User: The target is the Caudovirales tail fiber assembly protein from Morganellaceae.

Target sequence: MPPIGKILSSGEDGLPCWEDPPPPTKEELISIAEIQRKQFISLANKEITPLADAVELDIATDEETLLFKEWKKYRVMLNRVDTSKAPGIDWPIQPLS

Starting antibody Fv, numbered sequentially along each chain (H: heavy, L: light, no prefix for the target): VH: EVQLQESGPGLVKPGGSLSLSCAASGFTFSSYGMSWVRQTPERGLEWVAYISYDGSGSYAPSTVKGRFTVSRDNAKNTLYLQMNSLTSEDTAVYYCAAVSFSMGFAPAYWGQGTLVTVSS VL: DIQMTQSPASLSASVGDRVTITCRASENISVFLAWYQQKPGKSPKLLVYNVILLEEGVPSRFSGSGSGTDFSLTISSLQPEDFATYYCQHTLDWPWTFGSGTKLEIK

Predicted starting complex, target first:
């Protein structure tokens, strides 16, 4: 995309003043969505690991057990996200901490 | 360490022109889109230019469209802003910022800012 | 253009308080939402990107939440260095716009 000459409303210095930036292409939006999904999955993995240890050792509190299930559900839903629908993806909502 | 440094402050009369530059170091400049953002106490933060990582595309909002032109020289790790037909409403601190696609186009690294004053 | 409405405009709180700042977009912005901290005389600092992800070096007392149009930033236990102005920003579509800021002051 880029610019400008002298015109009355712009006062420009000889370049075409008008560069409309391209919107991100569909391919770029899909690529960003794939990165975002990977980032959300990475966060979910970090949250799940200590909860899974507590559950496996049978020392999890009721709160920890619930949160473990909610974070695993979130991770499942993230893996099912169709990034080809970017930018209009219905992202799953992270569990409340 | 990541550094972005804008050219020094400028004083310009209404109707005049000013060129800003921003020198980048400590990261791969050609991998980042770059942006200019300005700030006043009255209007807060206002995005005023973006240019893609390879310079193939650029944008400015309607408030400065046709008067401001953003460019970059990836060989020199430098971002530029050409400002023409300036008015007192363009008085602000101007920041350059590196934009990260992986952070959802968030301006992630910011310069220290440079004051542009447009006054008769 | 997509408008970002922050509330409150200012907030007084004590060290140790839990505070929440909200941001509403006039249109669905998906997860293209960032939060910034700015101290007087300094440039903005990215705190949170993609709604919920903390930038490197940001303390874990900060958290972001929301999606679509309604977003919040929470500080779970306020520290002296957290007194600053906070801005949200969307980056879904042109023009990118910022909220008007929330000034967080010591009570």

Expert: All structures and binding effects here are computed, and none is measured.

User: Does the H:Gly104Asp + L:Ile52Arg variant lose affinity for the target?

Expert: Yes, the predicted loss is large. In the starting design, H:Gly104 in CDR-H3 grazes Gln36, while L:Ile52 in CDR-L2 packs against Phe40, Leu43 and Gln94. The variant has no reliable pose. Arginine may suit that largely hydrophobic patch poorly, or aspartate may crowd the space glycine leaves, but this step cannot separate the two.

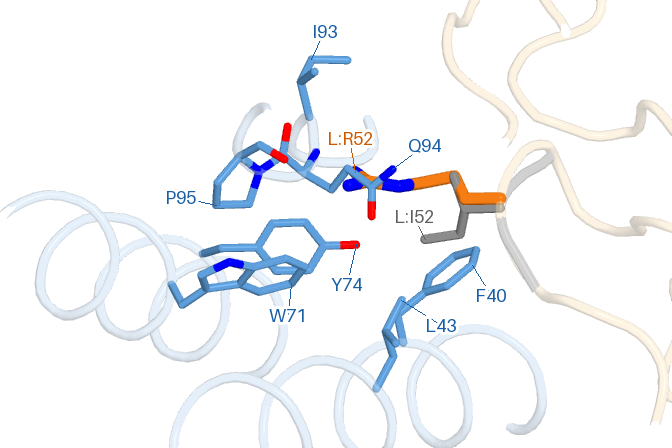
L:Ile52Arg overlaid on the earlier pose near Phe40, Leu43 and Gln94, with the old side chain gray, the new one orange and target residues blue. Dashes in these pictures mark polar contacts in a single prediction; the text counts only contacts that most of the models share.

User: How does L:Trp96Phe compare with the best design so far?

Expert: It is predicted to fall far short. L:Trp96 in CDR-L3 has no stable target contact, yet phenylalanine leaves the complex without a dependable pose. The contacts don't explain this, though the larger ring may support the neighboring loops.

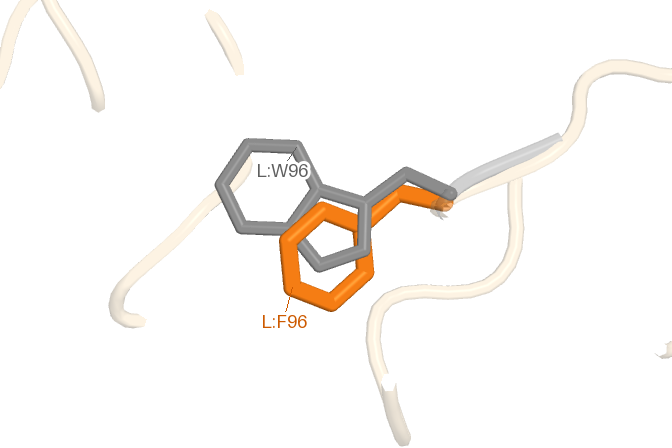
L:Trp96Phe overlaid on the earlier pose, with no target residue close enough to draw.

User: Imagine a version that differs only by H:Tyr59Ile. How would its affinity compare?

Expert: Its predicted affinity is much lower. H:Tyr59 in CDR-H2 rests against Pro21, and with isoleucine no clear pose emerges. Aromatic rings stack well on proline, which a branched aliphatic side chain probably cannot reproduce.

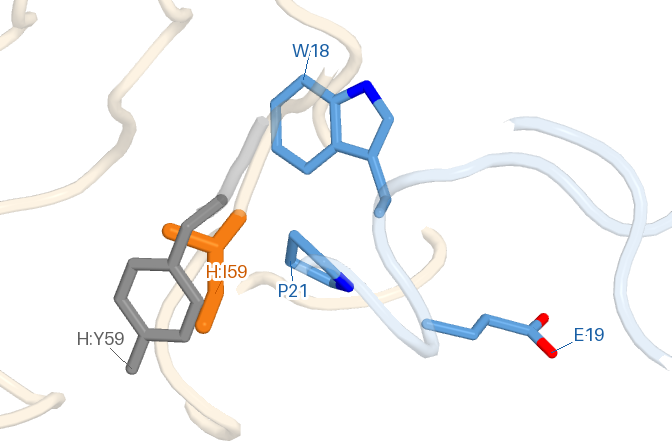
H:Tyr59Ile with the target's Trp18, Glu19 and Pro21.

User: What is the net effect of H:Tyr32His + L:Ile29Val?

Expert: A net gain in predicted binding, so this becomes the best design so far. The positions lie in CDR-H1 and CDR-L1, and neither holds a steady target contact before or after. The pose shifts, perhaps because the loops settle differently, but neither substitution can be credited alone.

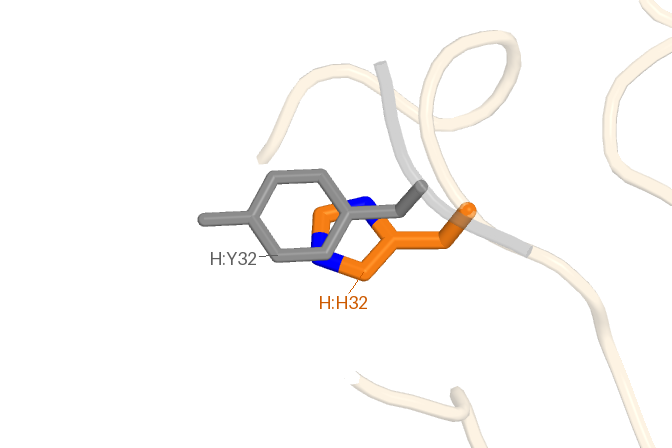
H:Tyr32His, with no target residue near enough to show.

User: How's binding affected by L:Tyr49Arg?

Expert: Very negatively, in the prediction. The framework residue L:Tyr49 only brushes Gln39, but the arginine variant has no trustworthy pose. Such a faint contact explains little. A flexible, charged side chain may fit poorly where a ring sits beside CDR-L2.

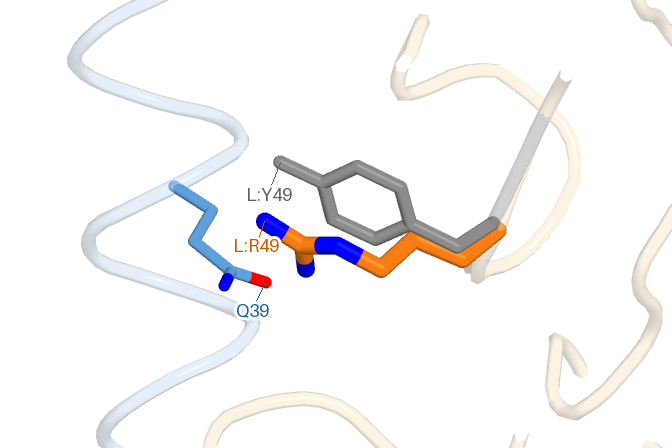
L:Tyr49Arg overlaid on the earlier pose beside Gln39.

User: Does H:Tyr59Asp lose affinity?

Expert: Yes, a great deal is predicted to be lost. Tyrosine packs against Pro21, whereas aspartate yields no reliable pose. Both a hydrophobic and an acidic replacement have now fared badly, which suggests that the ring itself matters.

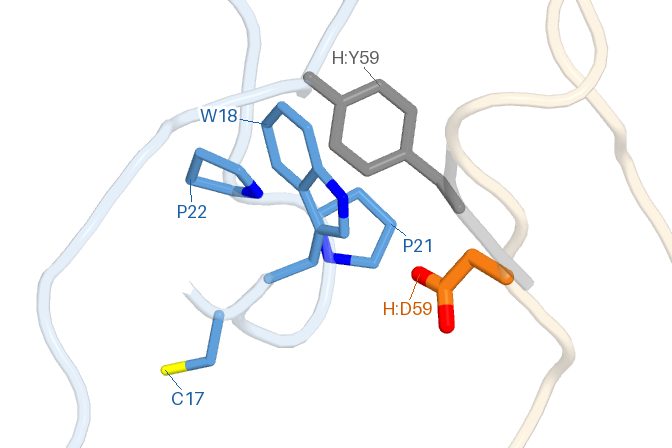
H:Tyr59Asp with Cys17, Trp18, Pro21 and Pro22.

User: How does H:Gly57Trp + H:Ser58Val + L:Phe32Leu + L:Ile52Tyr compare with the best design so far?

Expert: Its computed affinity falls well below it. Beforehand, in CDR-H2, H:Gly57 has no steady contact and H:Ser58 grazes Cys17. L:Phe32 in CDR-L1 lies against the target's Ile32, and L:Ile52 against Phe40, Leu43 and Gln94. Afterward no pose is dependable. Added bulk at H:57 or L:52 could be responsible, but four simultaneous changes leave the cause open.

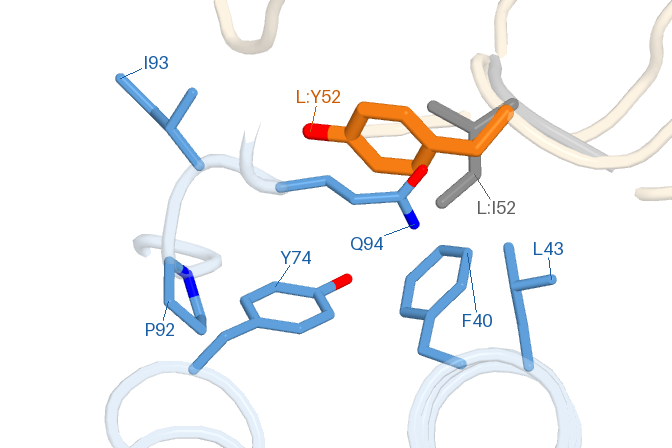
L:Ile52Tyr among target residues including Phe40, Leu43, Tyr74 and Gln94.

User: Suppose the only change is L:Phe32Leu. How would affinity compare?

Expert: It is predicted to be higher, and the substitution is carried forward. Where phenylalanine packs on the target's Ile32, leucine only skims Leu29, Ile32 and Gln36. The pose shifts: H:Tyr50 and H:Tyr59 gain packing on Pro23, and H:Tyr59 hydrogen-bonds to the Pro21 backbone, while L:Gly64 loses its backbone hydrogen bond to Gln94. The smaller side chain seems to let the heavy chain settle against the prolines. Evidently it is not enough by itself to cause the previous step's loss.

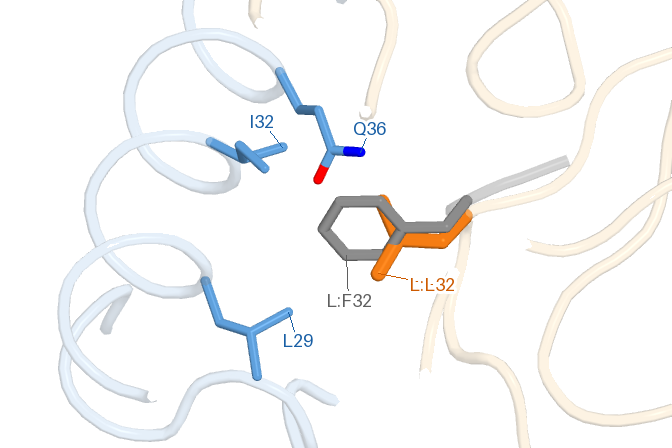
L:Phe32Leu beside the target's Leu29, Ile32 and Gln36.

User: What is the net effect of H:Tyr59Ala + H:Ser102Lys + L:Leu53Val + L:Leu92His?

Expert: A large net loss in modelled binding, with a different pose. H:59 gives up its hydrogen bond and its packing along Pro21 to Pro23, and merely grazes Leu43. H:102 in CDR-H3 leaves Ile35 and its backbone hydrogen bond to Gln39, instead bonding to the Pro22 backbone and packing on Pro24. L:53 in CDR-L2 loses Gln39, Phe40 and Leu43, and L:92 in CDR-L3 trades Pro87 for a backbone hydrogen bond to Gln39. The new contacts apparently cannot replace the old ones, though no single substitution can be blamed.

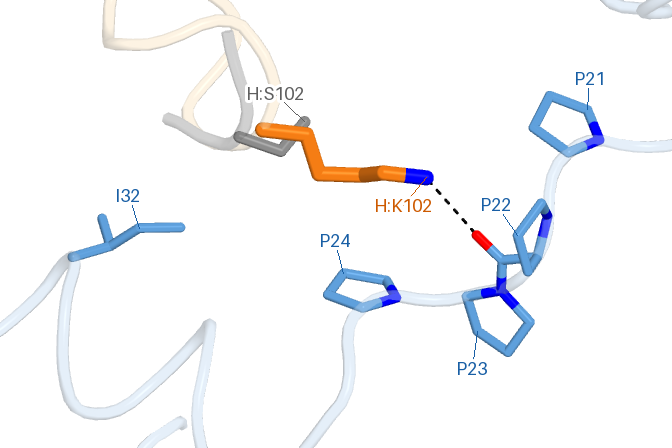
H:Ser102Lys near Pro21 to Pro24 and Ile32, with the old binder laid onto the new pose.

User: How's binding affected by H:Tyr59Arg?

Expert: The prediction is strongly negative. Tyrosine lies along Pro21, Pro22 and Pro23 and hydrogen-bonds to the Pro21 backbone, while arginine gives no settled pose. It has reach and can donate hydrogen bonds, but presumably cannot replace a rigid aromatic face.

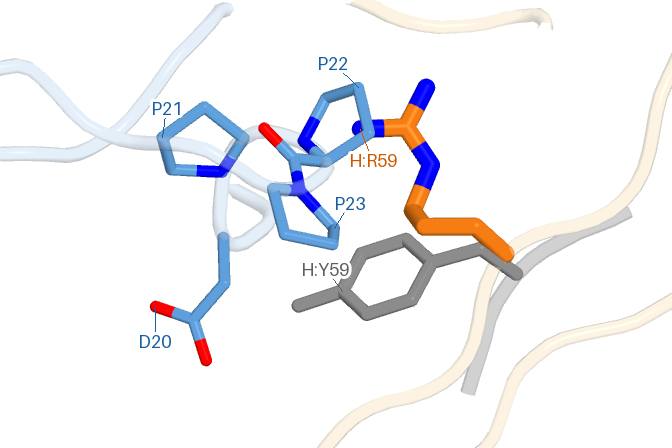
H:Tyr59Arg overlaid on the earlier pose beside Asp20 and Pro21 to Pro23.

User: Does L:Trp94Tyr lose affinity?

Expert: Yes, predicted affinity drops sharply. L:Trp94 in CDR-L3 packs against Pro22, but tyrosine makes only glancing contact with Pro22 and Pro23. The pose shifts, taking H:Tyr50 and H:Phe105 off Pro23 and H:Ser102 off Ile35. Tryptophan's broad double ring probably helps seat both chains.

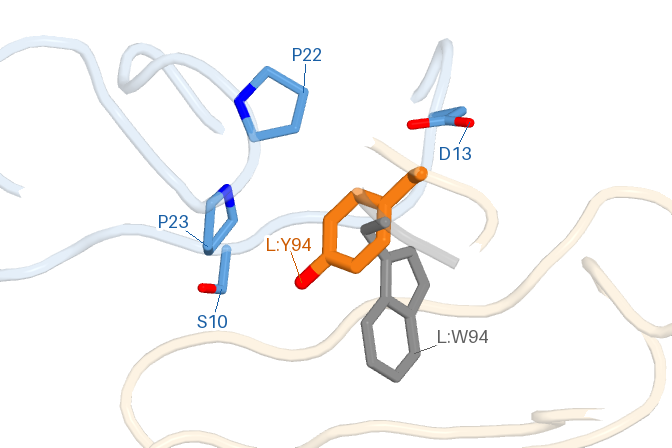
L:Trp94Tyr with Ser10, Asp13, Pro22 and Pro23.

User: How does L:Val51Ala compare with the best design so far?

Expert: It is predicted to outperform it, and takes its place. Neither side chain at this CDR-L2 position touches the target steadily, but L:Val31 gains packing on Gln36. Trimming valine may let the neighboring CDR-L1 sit closer to the target's helix.

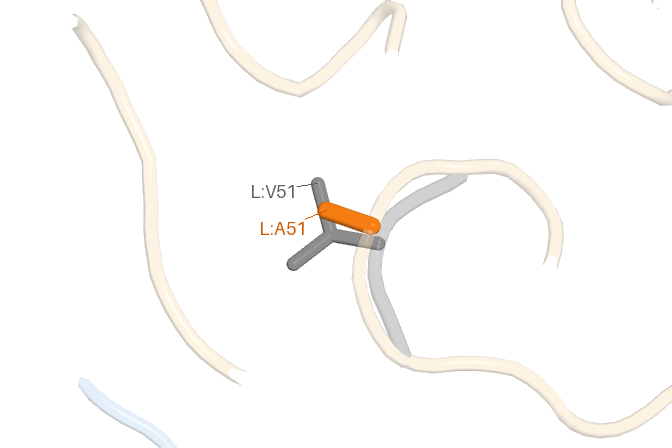
L:Val51Ala, with no target residue within drawing range.

User: Imagine a version with H:Tyr59Leu + L:Leu53Pro. How would its affinity compare?

Expert: Expected affinity is far lower. H:Tyr59 packs on Pro22 and Pro23, and L:Leu53 on Gln39, Phe40 and Leu43, but the variant has no reliable pose. Losing the ring fits the earlier results at H:59, and proline could also distort CDR-L2. Their shares cannot be separated.

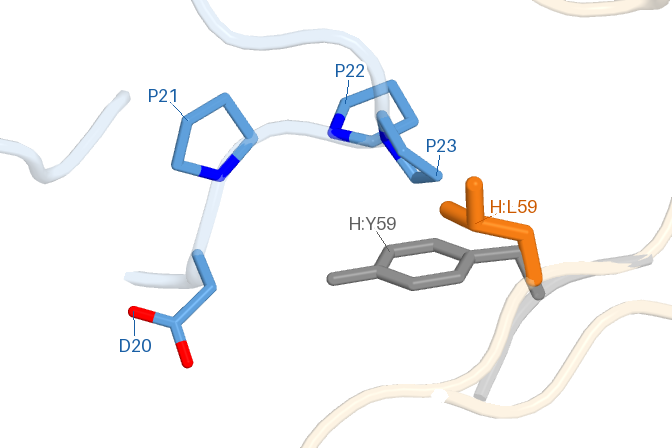
H:Tyr59Leu overlaid on the earlier pose near Asp20 and Pro21 to Pro23.

User: What is the net effect of H:Gly33Ala + H:Val99Leu + H:Ser102Asp + H:Pro107Val?

Expert: A predicted net gain, and all four are carried forward. H:Asp102 keeps serine's backbone hydrogen bond to Gln39 and adds packing on Ile35, although H:Phe105 loses contact with Pro23. H:33 in CDR-H1 and H:99 and H:107 in CDR-H3 have no steady target contacts either way. They may adjust the loops' shape, so the gain cannot be assigned to aspartate alone.

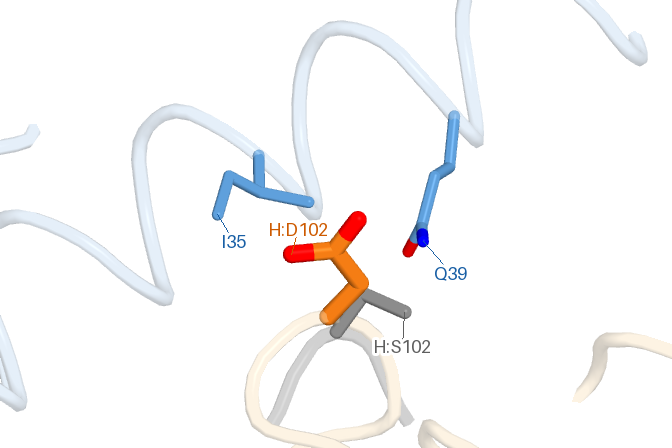
H:Ser102Asp beside Ile35 and Gln39.

User: How's binding affected by L:Asn50Lys?

Expert: Negatively, according to the prediction. L:Asn50 in CDR-L2 hydrogen-bonds to Gln36 and Gln39 and packs against Gln36 and Phe40. With lysine the binder adopts a different pose, in which this residue just brushes the target's Ile32. Asparagine's short amide can both donate and accept hydrogen bonds, which likely suits the two glutamines better than a long, charged donor does.

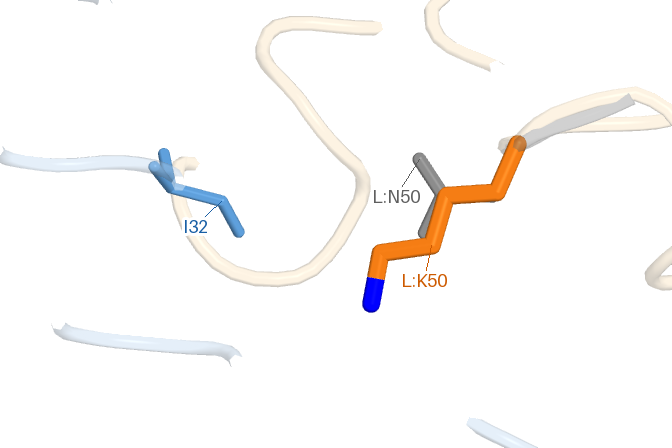
L:Asn50Lys near the target's Ile32, with the old binder laid onto the new pose.

User: Does H:Phe101Met + L:Trp94Phe lose affinity?

Expert: Yes, the computed loss is large. H:Phe101 in CDR-H3 covers Glu28, Ser31, Ile32 and Ile35, whereas methionine keeps only Ile32. L:Phe94 lacks tryptophan's contact with Pro22. The salt bridge from H:Lys65 to Glu19 also goes, as does the packing of L:Trp96 on Pro23. Both substitutions remove aromatic surface and either could contribute, with the change at L:94 echoing the tyrosine result.

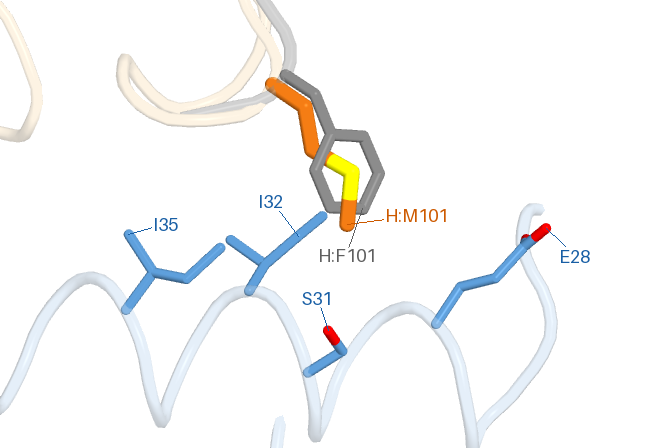
H:Phe101Met with Glu28, Ser31, Ile32 and Ile35.

User: How does L:Tyr49Phe compare with the best design so far?

Expert: It is predicted to match it closely, and is not carried forward. Both rings lightly touch Gln39. Given the large loss with arginine, the ring seems to matter here while the hydroxyl is dispensable.

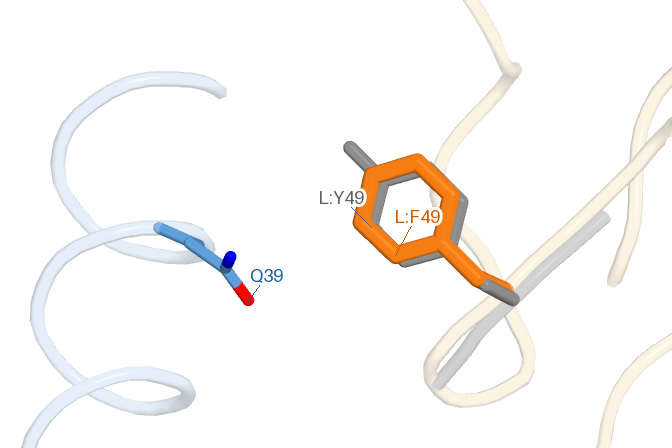
L:Tyr49Phe beside Gln39.

User: Which design is best overall, and what does this target want from a binder?

Expert: The best carries H:Tyr32His + H:Gly33Ala + H:Val99Leu + H:Ser102Asp + H:Pro107Val + L:Ile29Val + L:Phe32Leu + L:Val51Ala. It is predicted to bind far better than the starting design, with a confidently modelled interface.

Its sequence: VH: EVQLQESGPGLVKPGGSLSLSCAASGFTFSSHAMSWVRQTPERGLEWVAYISYDGSGSYAPSTVKGRFTVSRDNAKNTLYLQMNSLTSEDTAVYYCAALSFDMGFAVAYWGQGTLVTVSS VL: DIQMTQSPASLSASVGDRVTITCRASENVSVLLAWYQQKPGKSPKLLVYNAILLEEGVPSRFSGSGSGTDFSLTISSLQPEDFATYYCQHTLDWPWTFGSGTKLEIK

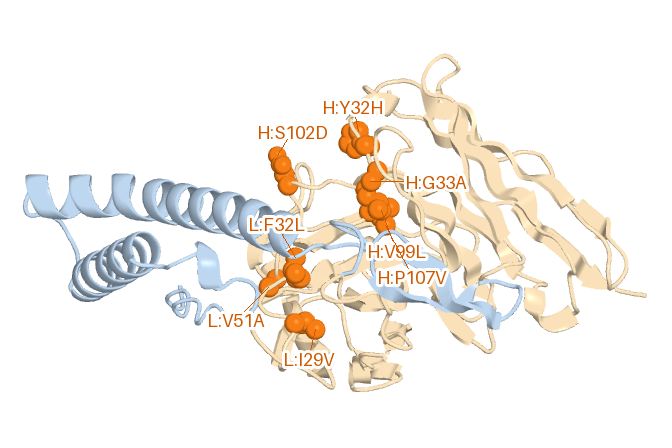
The whole final complex, with the target pale blue, the binder pale orange and the side chains that differ from the start as orange spheres.

The predictions favor aromatic rings against the target's proline loop: H:Tyr59 and L:Trp94 on Pro22, H:Tyr50 on Pro23, and L:Trp96 on Pro23 and Pro24. Nearby, H:Lys65 forms a salt bridge with Glu19.

Along the helix, they favor H:Phe101 and H:Phe105 around the target's Ile32, and the aliphatic L:Val31, L:Ile52 and L:Leu53 around Phe40. The glutamines take polar partners, with the small amide of L:Asn50 bonding to Gln36 and Gln39, and the backbone of H:Asp102 to Gln39. L:Ser30 adds a hydrogen bond to Trp91, and L:Leu92 packs on Pro87.

Predicted gains come from smaller side chains at L:32 and L:51, and from grouped changes mostly outside direct contact. The predictions argue against replacing H:Tyr59 with a nonaromatic residue, shrinking either CDR-L3 tryptophan, or putting arginine at L:49 or lysine at L:50. Bulky or charged residues at L:52 also look risky, though they appear only alongside other substitutions.